# Substitutions in a nanobody against a HicB-like antitoxin

The target is the HicB-like antitoxin of toxin-antitoxin system domain-containing protein from Lentilactobacillus.

Target sequence: MVKENARKLTYPIILHHEEIGYSVEIPDIDGAWTRGITKEEALNKAKNIIGTALIDQSKCPKPTPLKDIILSSNNGDAKTTVTVDMDYYQQLMSGKATRRKNA

Starting nanobody, numbered sequentially rather than by an antibody scheme: EVQLVESGGGLVQPGGSLRLSCAASGFTFSKYAMSWVRQAPGKGLEWVADITAYTGDTYYVDSVKGRFTISRDNAKKSLYLQMNSLRAEDTAVYYCARLTLSYRRGGPFDHRGQGTLVTVSS

Computed backbone of the complex, before any changes:
């Protein structure tokens, strides 16, 4: 996991396969949880939760290493990381709400 | 200590409306995703609706889409469920539930209230 600058944050997430779509847990942010119909939607919504939760924080939670997250066996859960561009998210929150870039 | 107290249940005719409330205390309400779940007599718990922390996104089980609206008021530490066009099948005890971190399946809720009974009957 590589931090390229102070404005990009990377956190692990857990994808739960649901009857319809996916739910996402974000272990390092209490209460942070979302859903998506597709994996791509669920991951994008997870980035939104992280960005919104952390945009006004002077000190962000330390990411749990992905290897330390232990999934329950045989339930179809997956784990991965997401990286949030906090500069982009700051622009969304300030009323310049343009989703032209998400890279 | 975390407390969740539901209210607003009662007896209503089919096609009627009710608004459920949940008062939360003992935790930072605004930081948690919240849910309504229900349990019909003799049945297991059924998820009804979610609302996320921070972004306020909402999700519904298909059987209630278009009829129920989940909402929250972080300043009042309250969760709501507006139920319109009620049907006999909606009869259940409704619980307010707090979502939490879990690496496990089948039980993402760490706390729920005592419930409020909704009876839809002619």
């Amino acid at each position: 996991m590589v931090k390229e600058n102070a404005r990009k944050l990377t956190y692990p997430i857990i994808l739960h396969h649901e009857e319809i779509g996916y739910s996402v847990e974000i272990p390092d942010i209490d209460g942070a949880w979302t859903r998506g119909i597709t994996k791509e939607e669920a991951l994008n919504k997870a980035k939104n939760i992280i960005g919104t939760a952390l945009i006004d924080q002077s000190k962000c939670p330390k990411p749990t290493p992905l290897k330390d997250i232990i999934l329950s066996s045989n339930n179809g859960d997956a784990k991965t990381t997401v990286t949030v561009d906090m500069d982009y998210y700051q622009q969304l929150m300030s009323g310049k709400a343009t989703r032209r870039k998400n890279a | 200590e975390v407390q969740l107290v539901e209210s607003g249940g009662g007896l209503v005719q089919p096609g009627g409306s009710l608004r459920l409330s949940c008062a939360a205390s003992g935790f930072t309400f605004s930081k948690y995703a919240m849910s309504w779940v229900r349990q019909a007599p003799g049945k297991g718990l059924e998820w009804v609706a979610d609302i996320t922390a921070y972004t306020g996104d909402t999700y519904y089980v298909d059987s209630v889409k278009g009829r129920f609206t989940i909402s929250r008021d972080n300043a009042k530490k309250s969760l709501y469920l507006q139920m319109n066009s009620l049907r006999a099948e909606d009869t259940a005890v409704y619980y307010c539930a707090r979502l939490t971190l879990s690496y496990r399946r089948g039980g993402p809720f760490d706390h729920r209230g005592q419930g409020t009974l909704v009876t839809v009957s002619s």

All structures and outcomes here come from comparing computed models, and none is measured.

## Tyr59Trp

Q: Binder Tyr59, in CDR2, hydrogen-bonds to target Thr34, Lys45 and the backbone of Arg35. What happens with tryptophan in its place?

A: Predicted affinity is higher, and this becomes the best design so far. Trp59 trades the hydrogen bonds for packing against the same residues, while binder Ser102 gains hydrogen bonds to target His16 and Glu25. The broad ring probably suits the long hydrocarbon stems of arginine and lysine.

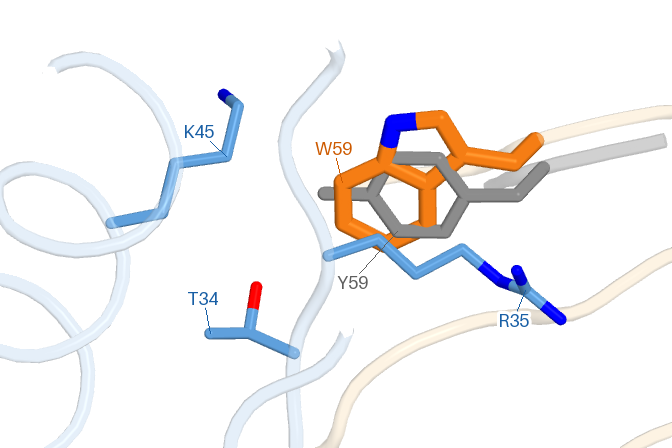
Tyr59Trp beside target Thr34, Arg35 and Lys45, with the old side chain gray, the new one orange and target residues blue. In every panel, a dashed line is a polar contact in that particular model; the text goes by what most predictions agree on, which may be fewer bonds.

## Thr52Asn

Q: Binder Thr52, in CDR2, rests against target Thr34 and Ile49. How does asparagine fare there?

A: It is predicted to bind worse and is not kept. Asn52 only grazes target Trp33, Thr34 and Ile49, and the backbone hydrogen bond between binder Ala33 and target Gly31 disappears. A longer, more polar side chain may fit less snugly beside the isoleucine.

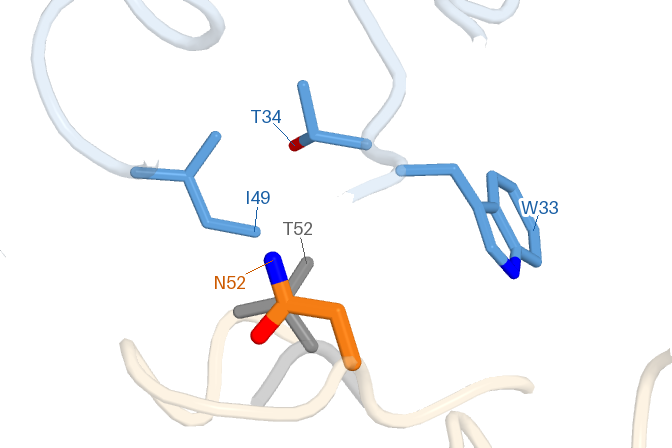
Thr52Asn with target Trp33, Thr34 and Ile49.

## Tyr54Phe/Thr55Ser

Q: In the binder's CDR2, Tyr54 lies against target Thr52 and Ala53, and binder Thr55 against target Asn48 and Ile49. What follows from removing the tyrosine's hydroxyl and the threonine's methyl?

A: Predicted affinity is far lower, so the pair is dropped. The nanobody cannot be placed reliably, leaving no new contacts to interpret. Either group may help seat the loop on this helical surface.

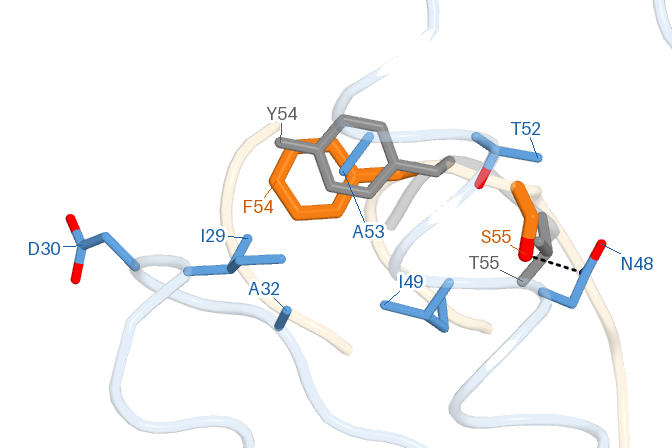
Tyr54Phe/Thr55Ser with target Ile29, Asp30, Ala32, Asn48, Ile49, Thr52 and Ala53.

## Asp50Tyr/Ser102His

Q: Binder Asp50, in CDR2, touches target Trp33 and forms a salt bridge with target Arg35. Binder Ser102, in CDR3, hydrogen-bonds to target His16 and Glu25. What do rings do at these positions?

A: They are expected to reduce affinity sharply and are discarded. No trustworthy arrangement of the complex emerges. Lost charge pairing and added bulk are plausible causes, but the substitutions' effects cannot be separated.

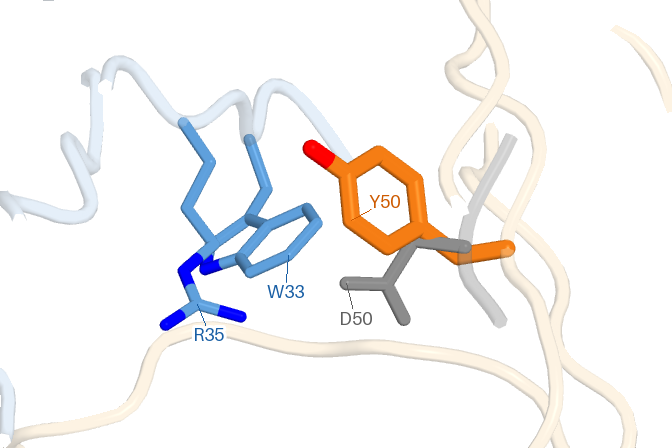
Asp50Tyr with target Trp33 and Arg35.

## Asp50Ile

Q: What if binder Asp50, the partner of target Trp33 and Arg35, becomes a nonpolar isoleucine?

A: The substitution is predicted to impair binding, so aspartate stays. Ile50 still meets target Trp33, but the salt bridge is gone, and binder framework residue Trp47 loses its contact with target Arg35. This suggests that packing alone cannot replace the negative charge.

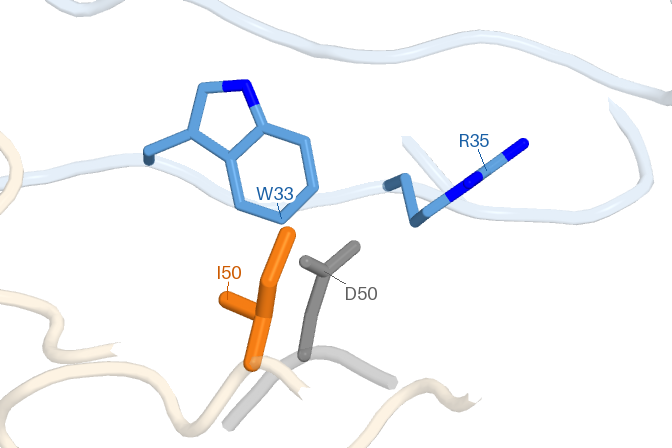
Asp50Ile with target Trp33 and Arg35.

## Ala53Phe

Q: Binder Ala53, in CDR2, makes only glancing contact with target Gly31 and Ile49. What is the effect of phenylalanine?

A: This candidate is predicted to bind far worse and is set aside. Its position on the target is uncertain. The ring may need more room than is available, since light contact need not mean an empty pocket.

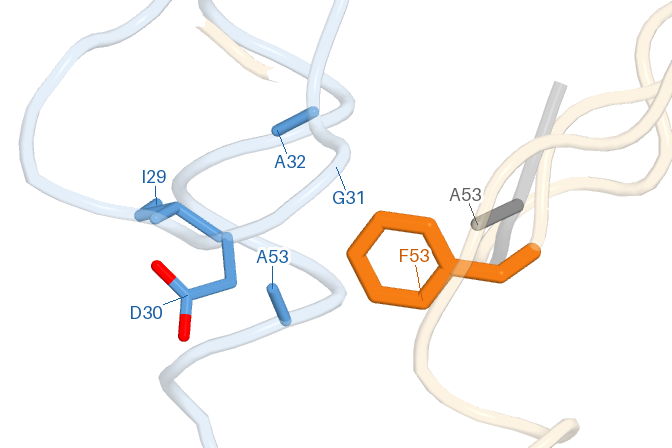
Ala53Phe with target Ile29, Asp30, Gly31, Ala32 and Ala53.

## Asp50Tyr/Tyr54Gln

Q: Binder Asp50 engages target Trp33 and Arg35, while binder Tyr54 covers target Thr52 and Ala53. How do tyrosine and glutamine, respectively, compare?

A: Predicted affinity falls steeply, and neither is retained. The modelled complex is too uncertain to read. Giving up both a salt bridge and an aromatic contact probably matters, though the share of each is unknown.

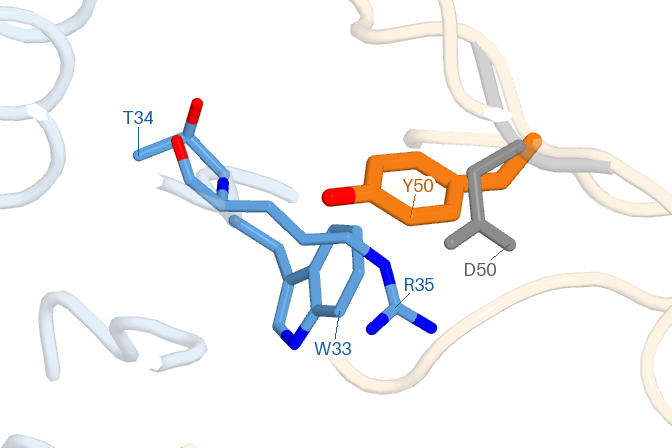
Asp50Tyr, with the variant laid onto the earlier design's pose, beside target Trp33, Thr34 and Arg35.

## Trp59Asn/Ser102His

Q: Binder Trp59 lies across target Thr34, Arg35 and Lys45, and binder Ser102 hydrogen-bonds to target His16 and Glu25. What comes of asparagine and histidine here?

A: Predicted affinity is lower, and the best design so far stands. Asn59 packs only against target Arg35, and His102 scarcely reaches target Glu25. A salt bridge from binder Asp57 to target Lys45 also goes. Thinner contact at either site could be responsible.

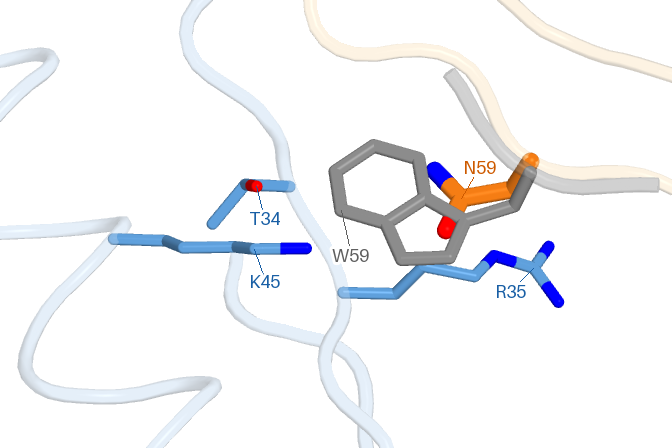
Trp59Asn with target Thr34, Arg35 and Lys45.

## Ala53Leu

Q: Binder Ala53 sits just within reach of target Gly31 and Ile49. How does leucine do in its place?

A: Leucine is expected to reduce affinity greatly and is not adopted. No dependable binding position is found. Because a flexible aliphatic group fares like phenylalanine, size seems a likelier problem than aromatic character.

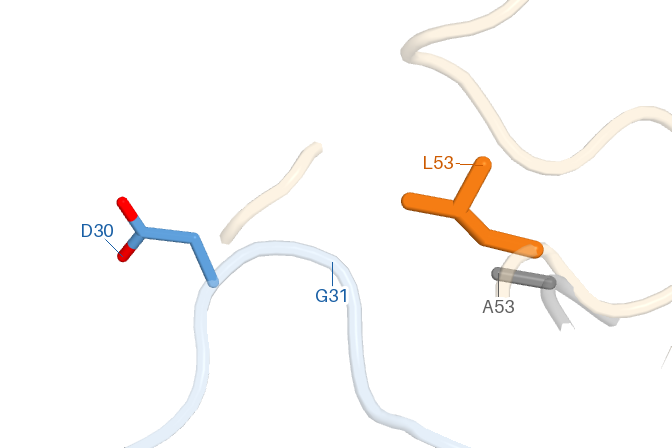
Ala53Leu with target Asp30 and Gly31.

## Trp59Tyr/Leu99Ser

Q: Binder Trp59 contacts target Thr34, Arg35 and Lys45, and binder Leu99, in CDR3, leans on target Trp33. What if the first returns to tyrosine and the second becomes serine?

A: The pair is predicted to bind worse and is not carried forward. Tyr59 recovers its original hydrogen bonds, and Ser99 both touches and hydrogen-bonds to target Trp33. However, the nanobody shifts, losing the links from binder Asp57 to target Lys45 and from binder Ser102 to target His16. Removing tryptophan may account for this, given the earlier comparison at position 59, but serine's effect is not isolated.

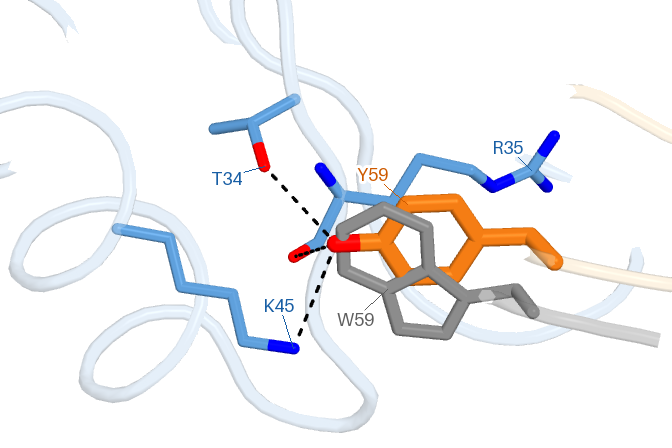
Trp59Tyr with target Thr34, Arg35 and Lys45.

## Lys31Arg/Tyr103Val

Q: Binder Lys31, in CDR1, brushes target Asp30, Gly31 and Ala32. Binder Tyr103, in CDR3, rests on target Ile14 and Pro27, and its backbone hydrogen-bonds to target Glu25. What do arginine and valine bring?

A: Predicted affinity is about the same, and the best design so far is retained. Arg31 remains peripheral, and Val103 makes no lasting contact. Binder Leu101 gains contact with target His16, but binder Asp50 loses its salt bridge. The contacts do not explain why these losses cost so little.

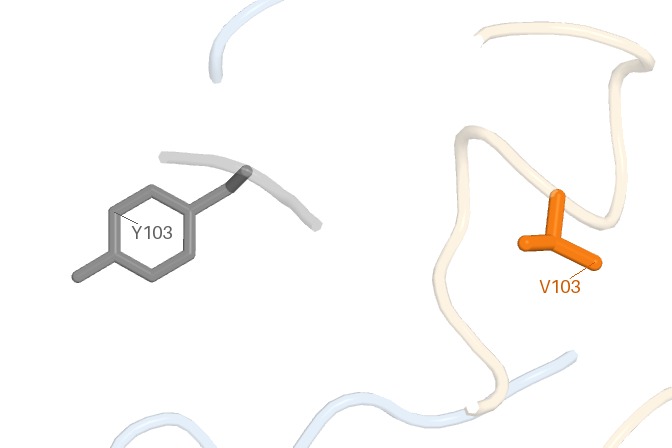
Tyr103Val, with the old binder laid onto the new pose and no target residue close enough to be drawn.

## Ala53Tyr

Q: Binder Ala53 lightly touches target Gly31 and Ile49. What does tyrosine, with its hydroxyl-bearing ring, do here?

A: It is predicted to impair binding severely, so alanine remains. As with phenylalanine and leucine, the nanobody has no reliable placement. Together these results suggest that the position has little space for bulk.

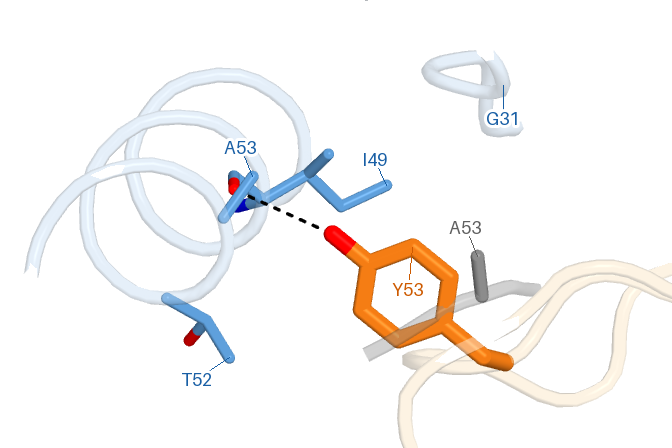
Ala53Tyr with target Gly31, Ile49, Thr52 and Ala53.

## Tyr32Val/Thr52Asn

Q: Binder Tyr32, in CDR1, lies on the target loop at Asp30 and Gly31, while binder Thr52 meets target Thr34 and Ile49. How do valine and asparagine perform together?

A: Predicted affinity is lower, and both are dropped. Val32 has no consistent contact, and Asn52 packs only against target Ile49. The backbone bond from binder Ala33 to target Gly31 is lost, as with Thr52Asn alone, so asparagine may be enough to explain the result.

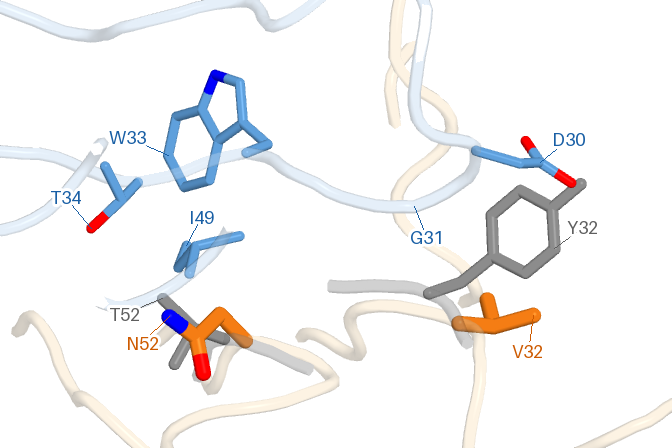
Tyr32Val/Thr52Asn with target Asp30, Gly31, Trp33, Thr34 and Ile49.

## Trp59Glu

Q: Binder Trp59 sits against target Thr34 and the positively charged Arg35 and Lys45. What happens with a negatively charged glutamate?

A: Glutamate is expected to reduce affinity, so tryptophan stays. Glu59 touches target Arg35 and forms a salt bridge with target Lys45, but also approaches target Glu41. The nanobody shifts, binder Asp57 loses its own bridge to that lysine, and binder Ala33 loses its backbone bond. The new charge pair may merely replace an existing one while adding repulsion.

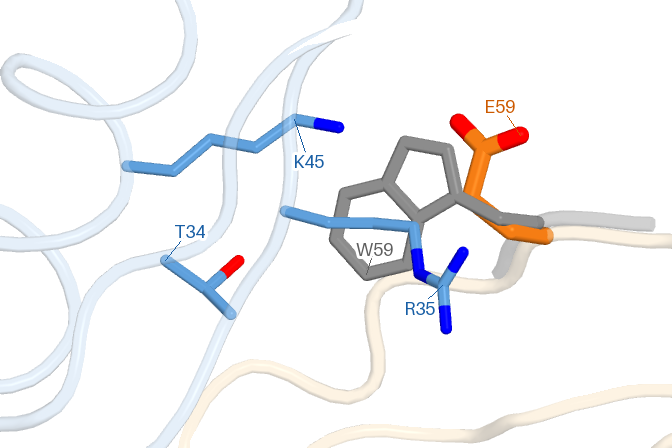
Trp59Glu with target Thr34, Arg35 and Lys45.

## Leu101Arg/Pro108Arg

Q: In CDR3, binder Leu101 skims target Glu25 and Pro27, and binder Pro108 has no regular target contact. What results from arginine at both?

A: The pair is predicted to improve binding and joins Trp59 in the best design so far. Arg101 forms a salt bridge with target Asp30, and Arg108 with target Glu18 and Glu19, despite lying near target Arg35. Binder Tyr103 gains contact with target Ile69 and Leu71. Long, positive side chains probably suit these acidic loops, though neither substitution can be credited alone.

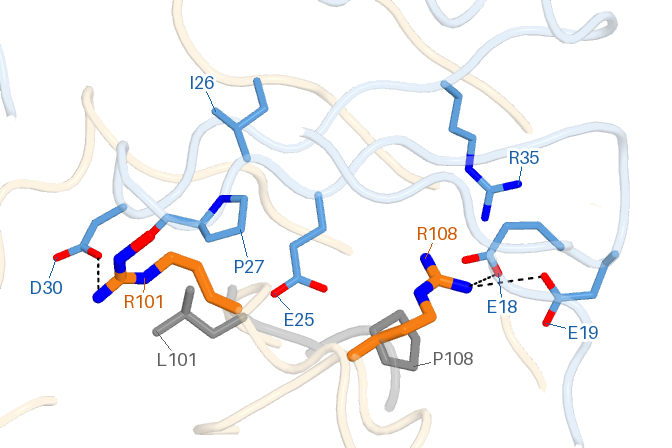
Leu101Arg/Pro108Arg with target Glu18, Glu19, Glu25, Ile26, Pro27, Asp30 and Arg35.

## Leu99Ser/Thr100Ile

Q: In CDR3, binder Leu99 presses against target Trp33, and the backbone of binder Thr100 hydrogen-bonds to the same residue. How do serine and isoleucine compare?

A: Predicted affinity is higher, and both are carried forward. Ser99 keeps the packing and hydrogen-bonds to target Trp33 through side chain and backbone, while Ile100 hardly touches it. Binder Arg101 gains a hydrogen bond to target Ser23. Serine may let the loop settle more closely, but it also appeared in a candidate predicted to bind worse, so any benefit may depend on the accompanying residues.

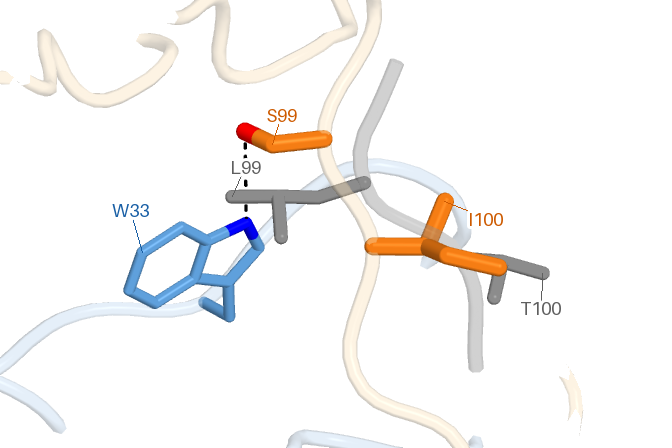
Leu99Ser/Thr100Ile with target Trp33.

## Ile100Tyr/Arg108Asn

Q: Binder Ile100 grazes target Trp33, and binder Arg108 pairs with target Glu18 and Glu19 while lying near target Arg35. What do tyrosine and a neutral asparagine do?

A: This candidate is predicted to bind worse and is not kept. Tyr100 makes only faint contact with target Trp33, Asn108 has no stable partner, and binder Ser99 loses its backbone hydrogen bond. The missing salt bridges are a likely cause, although tyrosine may contribute.

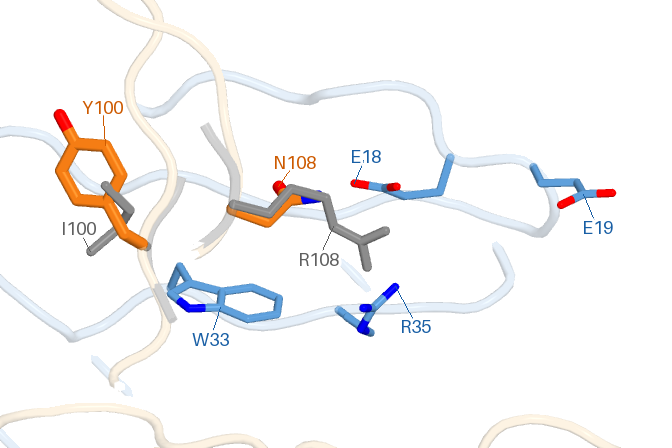
Ile100Tyr/Arg108Asn with target Glu18, Glu19, Trp33 and Arg35.

## Tyr59Trp/Leu99Ser/Thr100Ile/Leu101Arg/Pro108Arg

The best design overall carries these substitutions. It is predicted to bind far better than the starting nanobody, and its interface is modelled with confidence.

Final sequence: EVQLVESGGGLVQPGGSLRLSCAASGFTFSKYAMSWVRQAPGKGLEWVADITAYTGDTWYVDSVKGRFTISRDNAKKSLYLQMNSLRAEDTAVYYCARSIRSYRRGGRFDHRGQGTLVTVSS

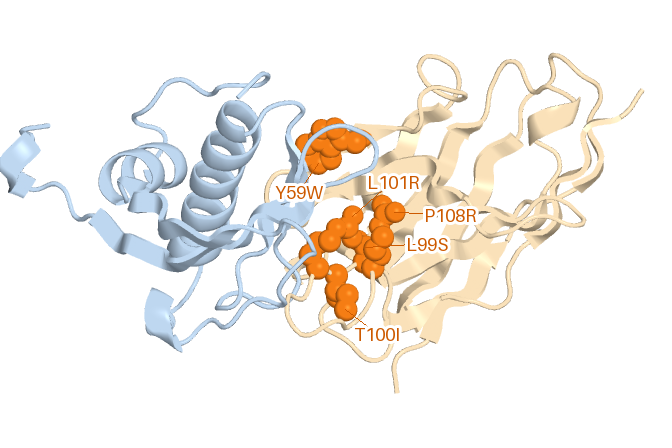
The whole final complex, with the target pale blue, the binder pale orange and side chains that differ from the start as orange spheres.

## What the predictions favor

Around the target strand bearing Trp33 and Arg35, the predictions favor a negative charge at binder position 50 and a broad aromatic ring at 59. Binder Trp59 covers target Arg35 and Lys45, with binder Asp57 pairing with the lysine. Binder Ala33 holds the backbone of target Gly31, and the small, polar binder Ser99, favored together with Ile100, hydrogen-bonds to target Trp33.

Elsewhere in CDR2, they favor keeping a compact Thr52, a small Ala53, and the Tyr54 and Thr55 pair that lies along the target's helix.

In CDR3, they favor arginines at 101 and 108, introduced together. In the final model, binder Arg101 pairs with target Glu18 rather than Asp30 and rests on target His16, Glu25 and Trp33, while binder Arg108 bridges target Glu18 and Glu19. Binder Tyr103 covers a hydrophobic patch, though an earlier candidate lacking it shows little change in predicted affinity.

The predictions argue most strongly against bulk at binder position 53 and against the paired substitutions that remove Tyr54 or put tyrosine at 50. They also disfavor isoleucine at 50, asparagine at 52, and replacing Trp59 with a smaller polar or acidic side chain.